Target, glycoside hydrolase family 19 catalytic domain-containing protein from Cyanophyceae: MDRKIFYTCIRDDLFNGVLRQQHVDGMEAILNFWDAPPKPPQGDFKTNWDIRSIGWLAYMLATTKHETAATMQPIDEYGDTAYFTQMYENRSDLGNTEPGDGARFHGRGFVQLTGRANYTAMTGVVQSIFPDAPDFTKHPDAVKDDRYAAVIMFNGMFCGVFTGWALKNFIGDPLEGQIVDYFHARKIINGMDKADLIEGYAKKFATALDQAGAST

Starting binder: MTEAQELAREYEALLEEDGPDPGKAAFQYRMLLEYVQAGKRQPKSPFADLPEEEEIEGARILIRHFEARA

The two are predicted to dock like this:
Amino acid sequence: MDRKIFYTCIRDDLFNGVLRQQHVDGMEAILNFWDAPPKPPQGDFKTNWDIRSIGWLAYMLATTKHETAATMQPIDEYGDTAYFTQMYENRSDLGNTEPGDGARFHGRGFVQLTGRANYTAMTGVVQSIFPDAPDFTKHPDAVKDDRYAAVIMFNGMFCGVFTGWALKNFIGDPLEGQIVDYFHARKIINGMDKADLIEGYAKKFATALDQAGAST
Amino acid sequence: MTEAQELAREYEALLEEDGPDPGKAAFQYRMLLEYVQAGKRQPKSPFADLPEEEEIEGARILIRHFEARA
């Protein structure tokens, strides 16, 4: 695709007429992954990067805009130990069963990866692609590396790692006459909080990708 | 106007409809400010590419913005 056309469209439609280098750098990490993905994860991770729709890219960009507070960067959740302990400590649904896990595994990355269970699962996924990647349960800040953050988002959303719902469940191929349901796609990451807003972002990203000549 | 002031106003607008609860947002930017002032590991932030003094200024502007709305 023509990235200049893409950035011009989203600057106007999604960034109030101003794009900063930080926004471009974050989106470049995502777009570069989309255009030239690494080999698929190995073993039981069952990801095929070639089975995809351009609406999936639009929705991943929209999710990133919301989840990173518009920075488009693989950010930390801001907080102190007391806050993270209150929010995340002893959460069995997150696997945070060891002392200090709430603060250790706070939200990080494009999709705000949270909890010991998710950090453990993504260690396996990322190491199957990048064998030199560290154990994220011992080095949780490493999930913010652009390459690892992109793998985590792409694998998690392609495969339904976070909630059991995946991009394929909501966003079909419009060239095949299939339904594109950006509103309910919010279930991939979380409940339905902000579903209307993120749907609006996804439609604008999809328009920009189409005008830029992006292929599915 | 400093680059921090411009950037903070851009984020005020970007977060107008997509902001967290204002009290939570004020707390979160206060935590960012404390990281920067303590010289500790800095999480990625809207101001991460600016000099430390401007990162502090930008964080304070966003804190005041969200406190006013809490």

All structures and binding effects described here were predicted by computation, not measured in a laboratory.

Given L7I+Q28M+I61L, the first variant was expected to bind about as well as the starting design, which remained the running best. Binder Ile7 lay against target Arg20 as leucine had, and binder Met28 took over the glutamine's contact with target Tyr78. Binder position 61, in the third helix, made no lasting contact with either side chain.

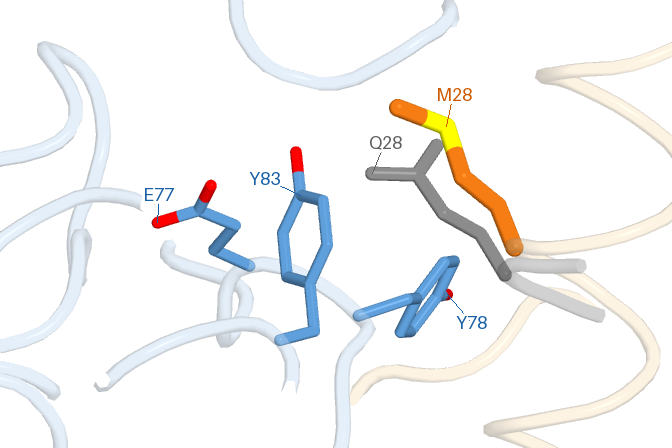
Q28M near target Glu77, Tyr78 and Tyr83, with the old side chain in gray, the new one in orange and target residues in blue. These views use one predicted model apiece and draw its polar contacts as dashes; the text goes by what most predictions agree on, which may be fewer bonds.

For the L7I+G19E+Q28M variant, predicted binding was far worse, and no reliable bound arrangement emerged. The other two changes had just been tolerated, so G19E was the likely cause. Binder Gly19, in the loop after the first helix, had only grazed target Lys194. That loop may need glycine's small size or backbone freedom.

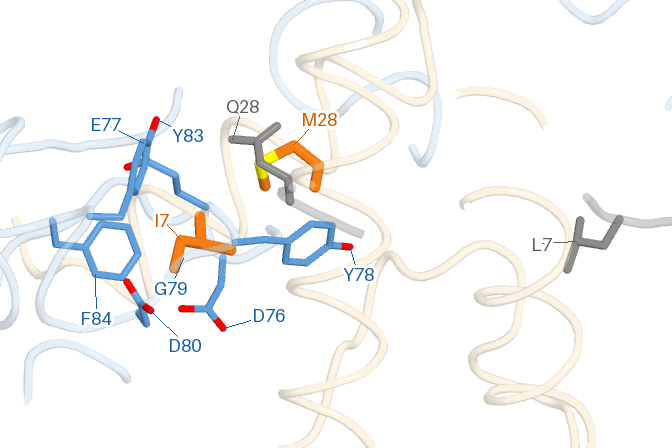
Q28M and L7I superimposed on the earlier design's pose, with target Tyr78, Gly79, Asp80 and Tyr83.

Introducing L7I+E17D+Y35K gave tighter predicted binding, and this variant became the running best. Binder Ile7 still met target Arg20, the shorter Asp17 kept a backbone hydrogen bond to target Lys194, and Lys35 brushed target Gly79 as tyrosine had. Hydrogen bonding around target Gln22 shifted, but the contacts did not explain the gain.

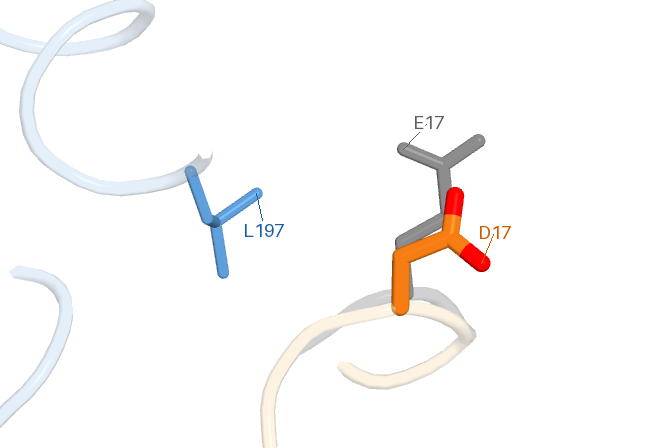
E17D beside target Leu197.

With L15K+D18L+K24F+S45Y, the variant was expected to fall far short of the running best, and it could not be placed reliably on the target. Binder Asp18 had hydrogen-bonded to target His66 and Tyr201, which a leucine side chain cannot do. Binder Leu15 had rested on target Ala69, a nonpolar contact poorly suited to a charge. Either loss could have mattered, as could the aromatic rings introduced near target Tyr83 and Gln22.

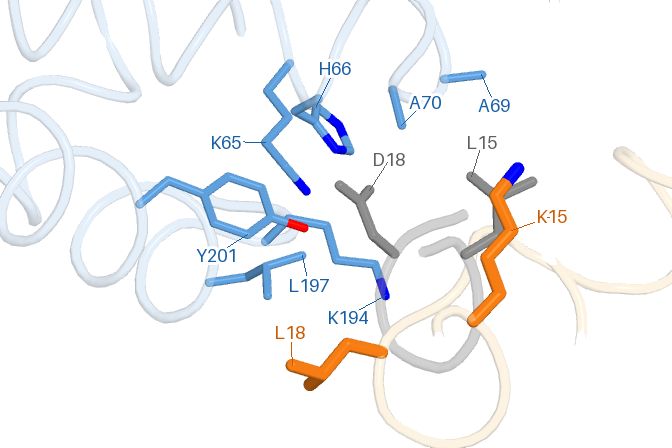
D18L and L15K superimposed on the earlier design's pose, with target His66, Ala69 and Tyr201.

For Q28M+Q37R+P51S, the modelled interface bound about as before, and the changes were not kept. Binder Met28 again replaced glutamine against target Tyr78, while positions 37 and 51 had no steady partner. Small gains and losses elsewhere appeared to cancel.

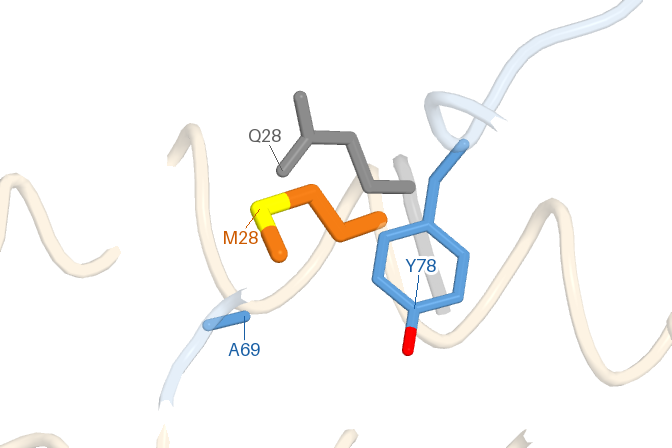
Q28M with target Ala69 and Tyr78.

When E3D+K24L+K44F was introduced, predicted binding held steady and the running best stood. The shorter binder Asp3 lost the salt bridge to target Arg20, and Leu24 preserved the contact with target Tyr83. In the loop after the binder's second helix, Phe44 gave up the lysine's hydrogen bonds and its salt bridge to target Asp146 but lay along target Gln73, Pro74 and Ile75. Neither salt bridge therefore seemed essential, and nonpolar contact may have compensated at position 44.

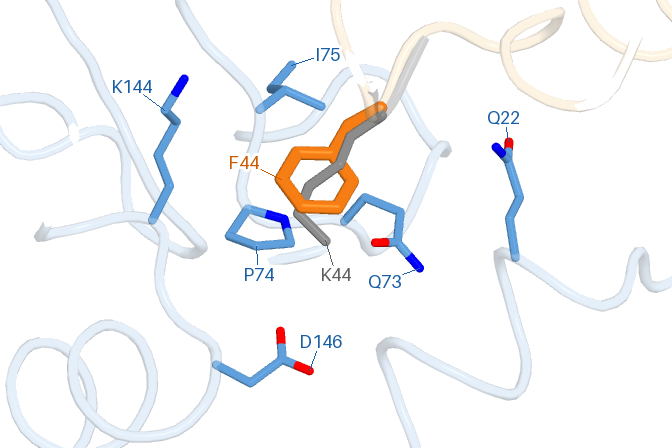
K44F with target Gln73, Pro74, Ile75 and Asp146.

Given E10A+L14F+L15M+M31Y, the variant was expected to bind much more weakly than the running best. Binder Ala10 could not retain the glutamate's salt bridge to target Arg20. The bulkier Phe14 left target Phe15 for Lys65 and Ala69, Met15 lost target Ala69, and Tyr31 exchanged target Asp80 for Tyr78. The first helix's fit was probably disturbed, although no single change could be blamed.

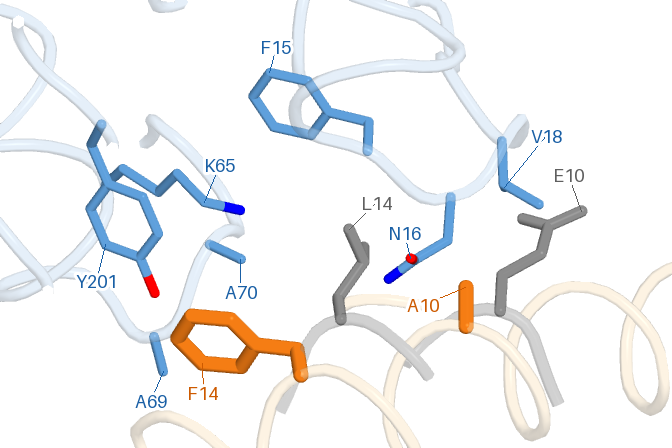
L14F and E10A with target Phe15, Val18, Lys65, Ala69 and Ala70.

For the E6Q+P20M+Q28M+Q42D variant, the interface was predicted to bind better, and all four changes were carried forward. Binder Met20 reached target Ala69, where proline had made no steady contact, and Met28 stayed on target Tyr78. Binder Gln6 gave up a salt bridge to target Arg20, Asp42 only skimmed the target, and Asp17 switched its hydrogen bond to target Asn16. The added nonpolar contact at Ala69 was a plausible source of the gain, but it was not tested alone.

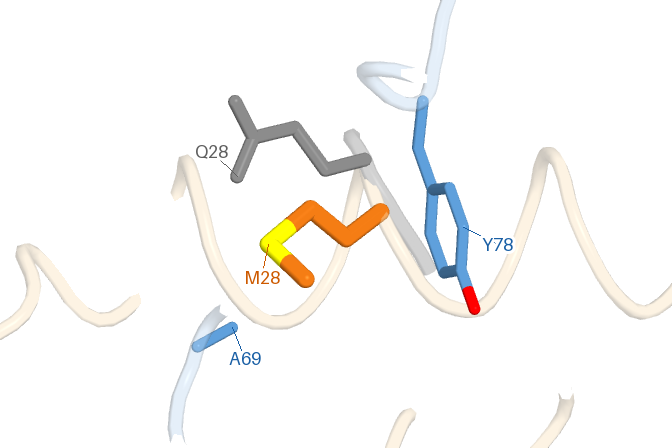
Q28M alongside target Ala69 and Tyr78.

Introducing F27W+K35F+S45T left predicted binding about level, so the running best was retained. Binder Trp27 kept the phenylalanine's contacts with target Gly79 and Tyr83 and added Tyr78, suggesting room for a larger ring. Binder Phe35 stayed clear of the target, and Thr45 preserved a backbone hydrogen bond to target Gln22.

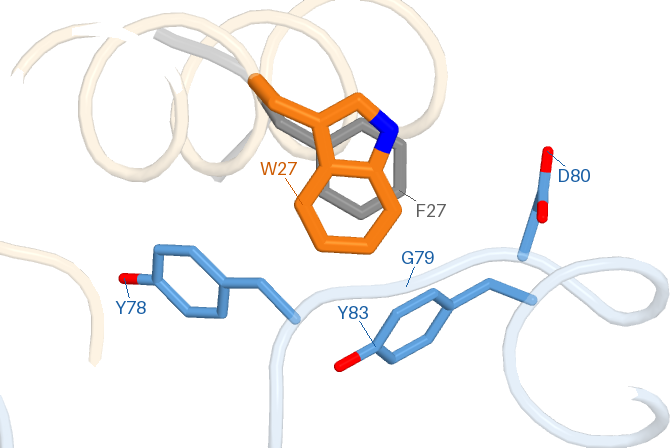
F27W with target Tyr78, Gly79, Asp80 and Tyr83.

With Y11R+D18S+M20F, the variant was expected to fall short of the running best. Binder Tyr11 had hydrogen-bonded to target His23 and covered Ala70 and Thr71, whereas arginine bonded to the backbone of target Ala69 and Ala70 instead. Binder Ser18 kept the bond to target Tyr201 but lost His66, and Phe20 scarcely reached target Ala69. Both target histidines thus lost their partners, which may have contributed.

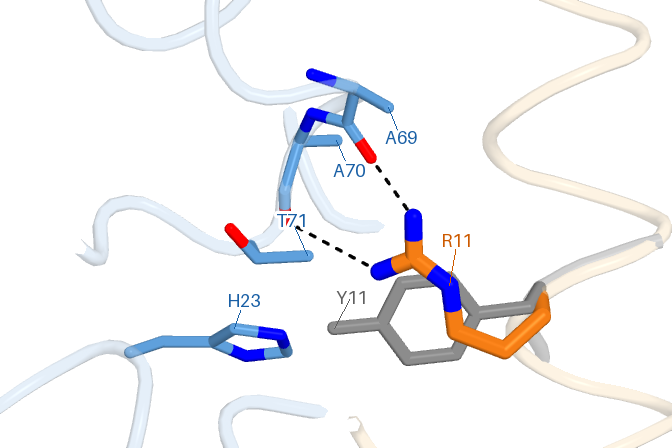
Y11R with target His23, Ala69, Ala70 and Thr71.

For L14P+D18S+M31E+A59L, computed binding was far worse, with no dependable model of the complex. Binder Leu14 had sat against target Phe15 and Ala70, and proline would both shrink that side chain and probably distort the first helix. Binder Glu31 would put a negative charge where methionine had touched target Asp80. The variant also lacked binder Asp18, so several causes were possible.

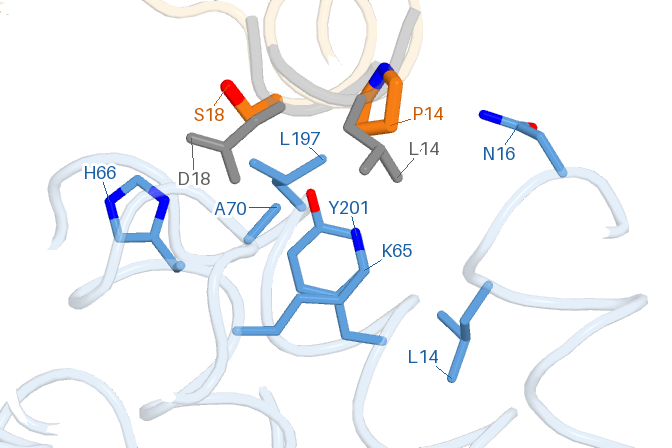
D18S and L14P superimposed on the earlier design's pose, with target His66, Ala70 and Tyr201.

When L15Y+F27N+M28Q+P46N was introduced, predicted binding became much looser. The small, polar binder Asn27 lost the ring's contacts with target Gly79 and Tyr83. Binder Tyr15 still met target Ala69, Gln28 still met target Tyr78, and position 46 remained marginal. Since tryptophan had been tolerated at position 27, loss of the aromatic surface was a reasonable, though unproven, explanation.

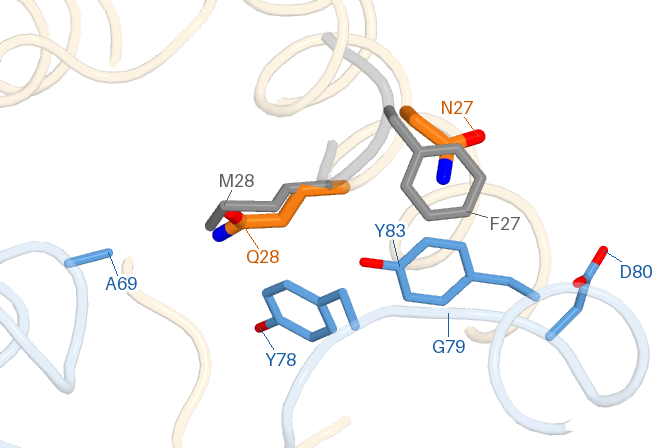
F27N and M28Q with target Tyr78, Gly79 and Tyr83.

Given E10P+F27V+D42W, the variant was expected to trail the running best by a wide margin, and its position on the target was unresolved. Binder Pro10 removed the carboxylate that had paired with target Arg20 and put a helix breaker in the first helix. Binder Val27 again removed the ring facing target Tyr83, while Trp42 added bulk near target Tyr78. These effects could not be separated.

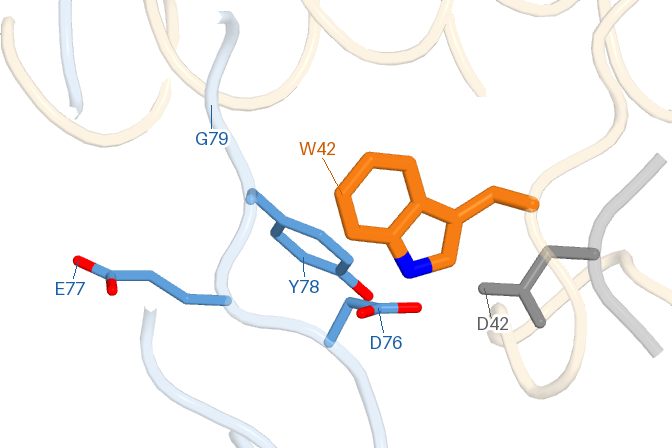
D42W near target Asp76, Glu77, Tyr78 and Gly79.

For the I7L+Y11F+L15F variant, the interface was predicted to bind far worse. Binder Leu7 restored the starting residue and still touched target Arg20. Lacking the hydroxyl, binder Phe11 lost the hydrogen bond to target His23, and it also left Ala70, keeping only Thr71. This suggested a role for the hydroxyl, although binder Phe15, still on target Ala69, might also have been too bulky.

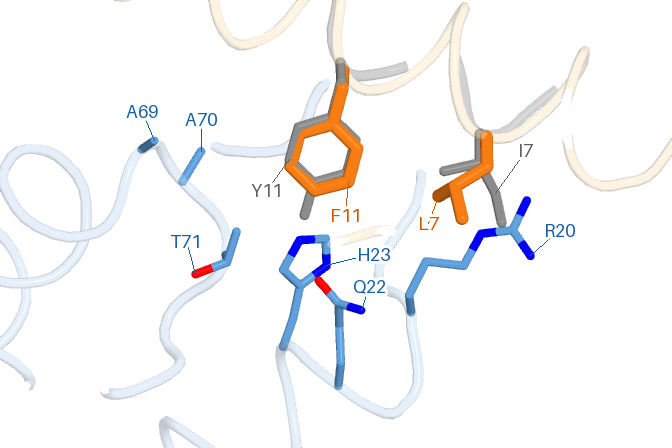
Y11F and I7L with target Arg20, His23, Ala70 and Thr71.

Introducing Y11F+D17R+D18S+K44D greatly loosened predicted binding and left no credible bound structure. The changes altered the binder residues that had hydrogen-bonded to target His23, Asn16 and His66. Binder Asp44 would also face target Asp146, turning an attraction into a likely repulsion.

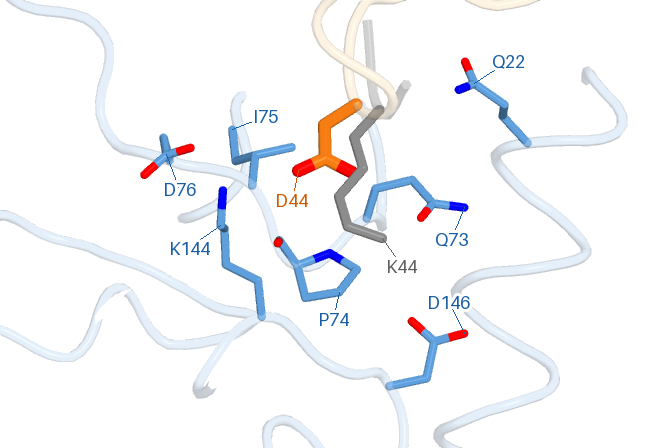
K44D superimposed on the earlier design's pose, with target Gln73, Pro74, Ile75 and Asp146.

With E10R+M28L+K44N, the variant was expected to fall well below the running best, and no binding mode could be assigned with confidence. Binder Arg10 would confront target Arg20 with a like charge, and Leu28 altered the side chain on target Tyr78. Binder Asn44 offered neither lysine's reach nor phenylalanine's nonpolar surface along target Gln73 to Ile75. The charge reversal was a plausible cause but was not isolated.

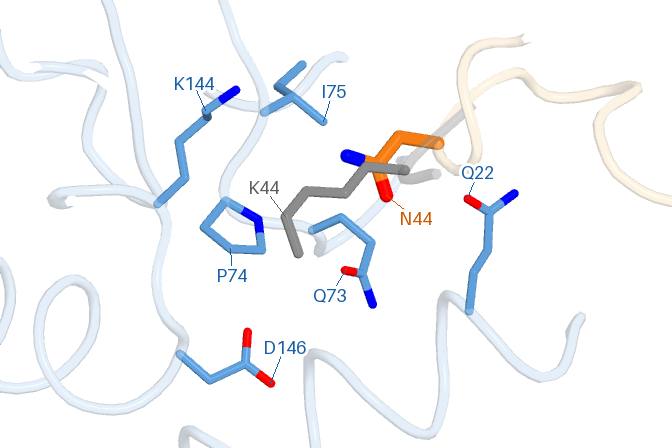
K44N with target Gln73, Pro74, Ile75 and Asp146.

The best design overall carried E6Q+L7I+E17D+P20M+Q28M+Y35K+Q42D. It was predicted to bind far better than the starting design, with a confidently modelled interface.

Final binder: MTEAQQIAREYEALLEDDGMDPGKAAFMYRMLLEKVQAGKRDPKSPFADLPEEEEIEGARILIRHFEARA

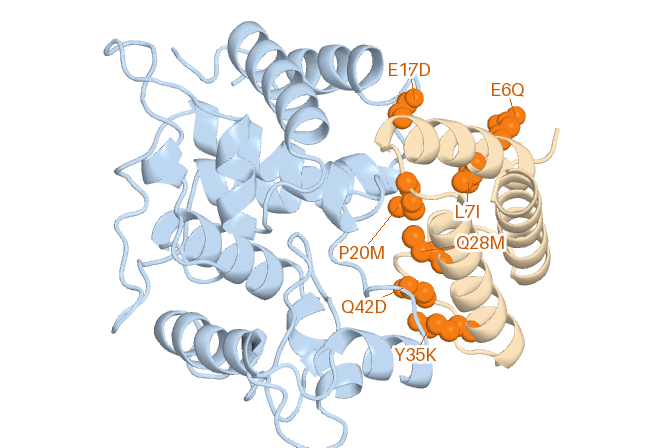
The final complex, with the target in pale blue, the binder in pale orange and side chains that differ from the start as orange spheres.

Because changes were always made in groups, the preferences at single positions remain inferences. On the binder's first helix, the predictions favored acidic Glu10 facing target Arg20, Tyr11 bonding to target His23, and Asp18 bridging target His66 and Tyr201. Between them, they favored the medium-sized aliphatic Leu14 and Leu15 against target Phe15, Ala69 and Ala70. In the following loop, they favored Gly19, with Met20 extending the cover of target Ala69.

On the binder's second helix, the predictions favored an aromatic ring at position 27 against target Gly79 and Tyr83, and methionine at position 31 over target Tyr78 to Asp80. Position 28 accepted methionine or glutamine. Position 44 accepted lysine or phenylalanine, both large enough to lie along target Gln73 to Ile75. The salt bridges from binder positions 3 and 6 appeared dispensable.

The predictions disfavored variants with proline in the first helix, a replacement for binder Gly19, smaller non-aromatic residues at position 27, or short polar residues at position 44. They also disfavored variants that removed the hydrogen bonds to the two target histidines or set like charges against target Arg20, Asp80 or Asp146.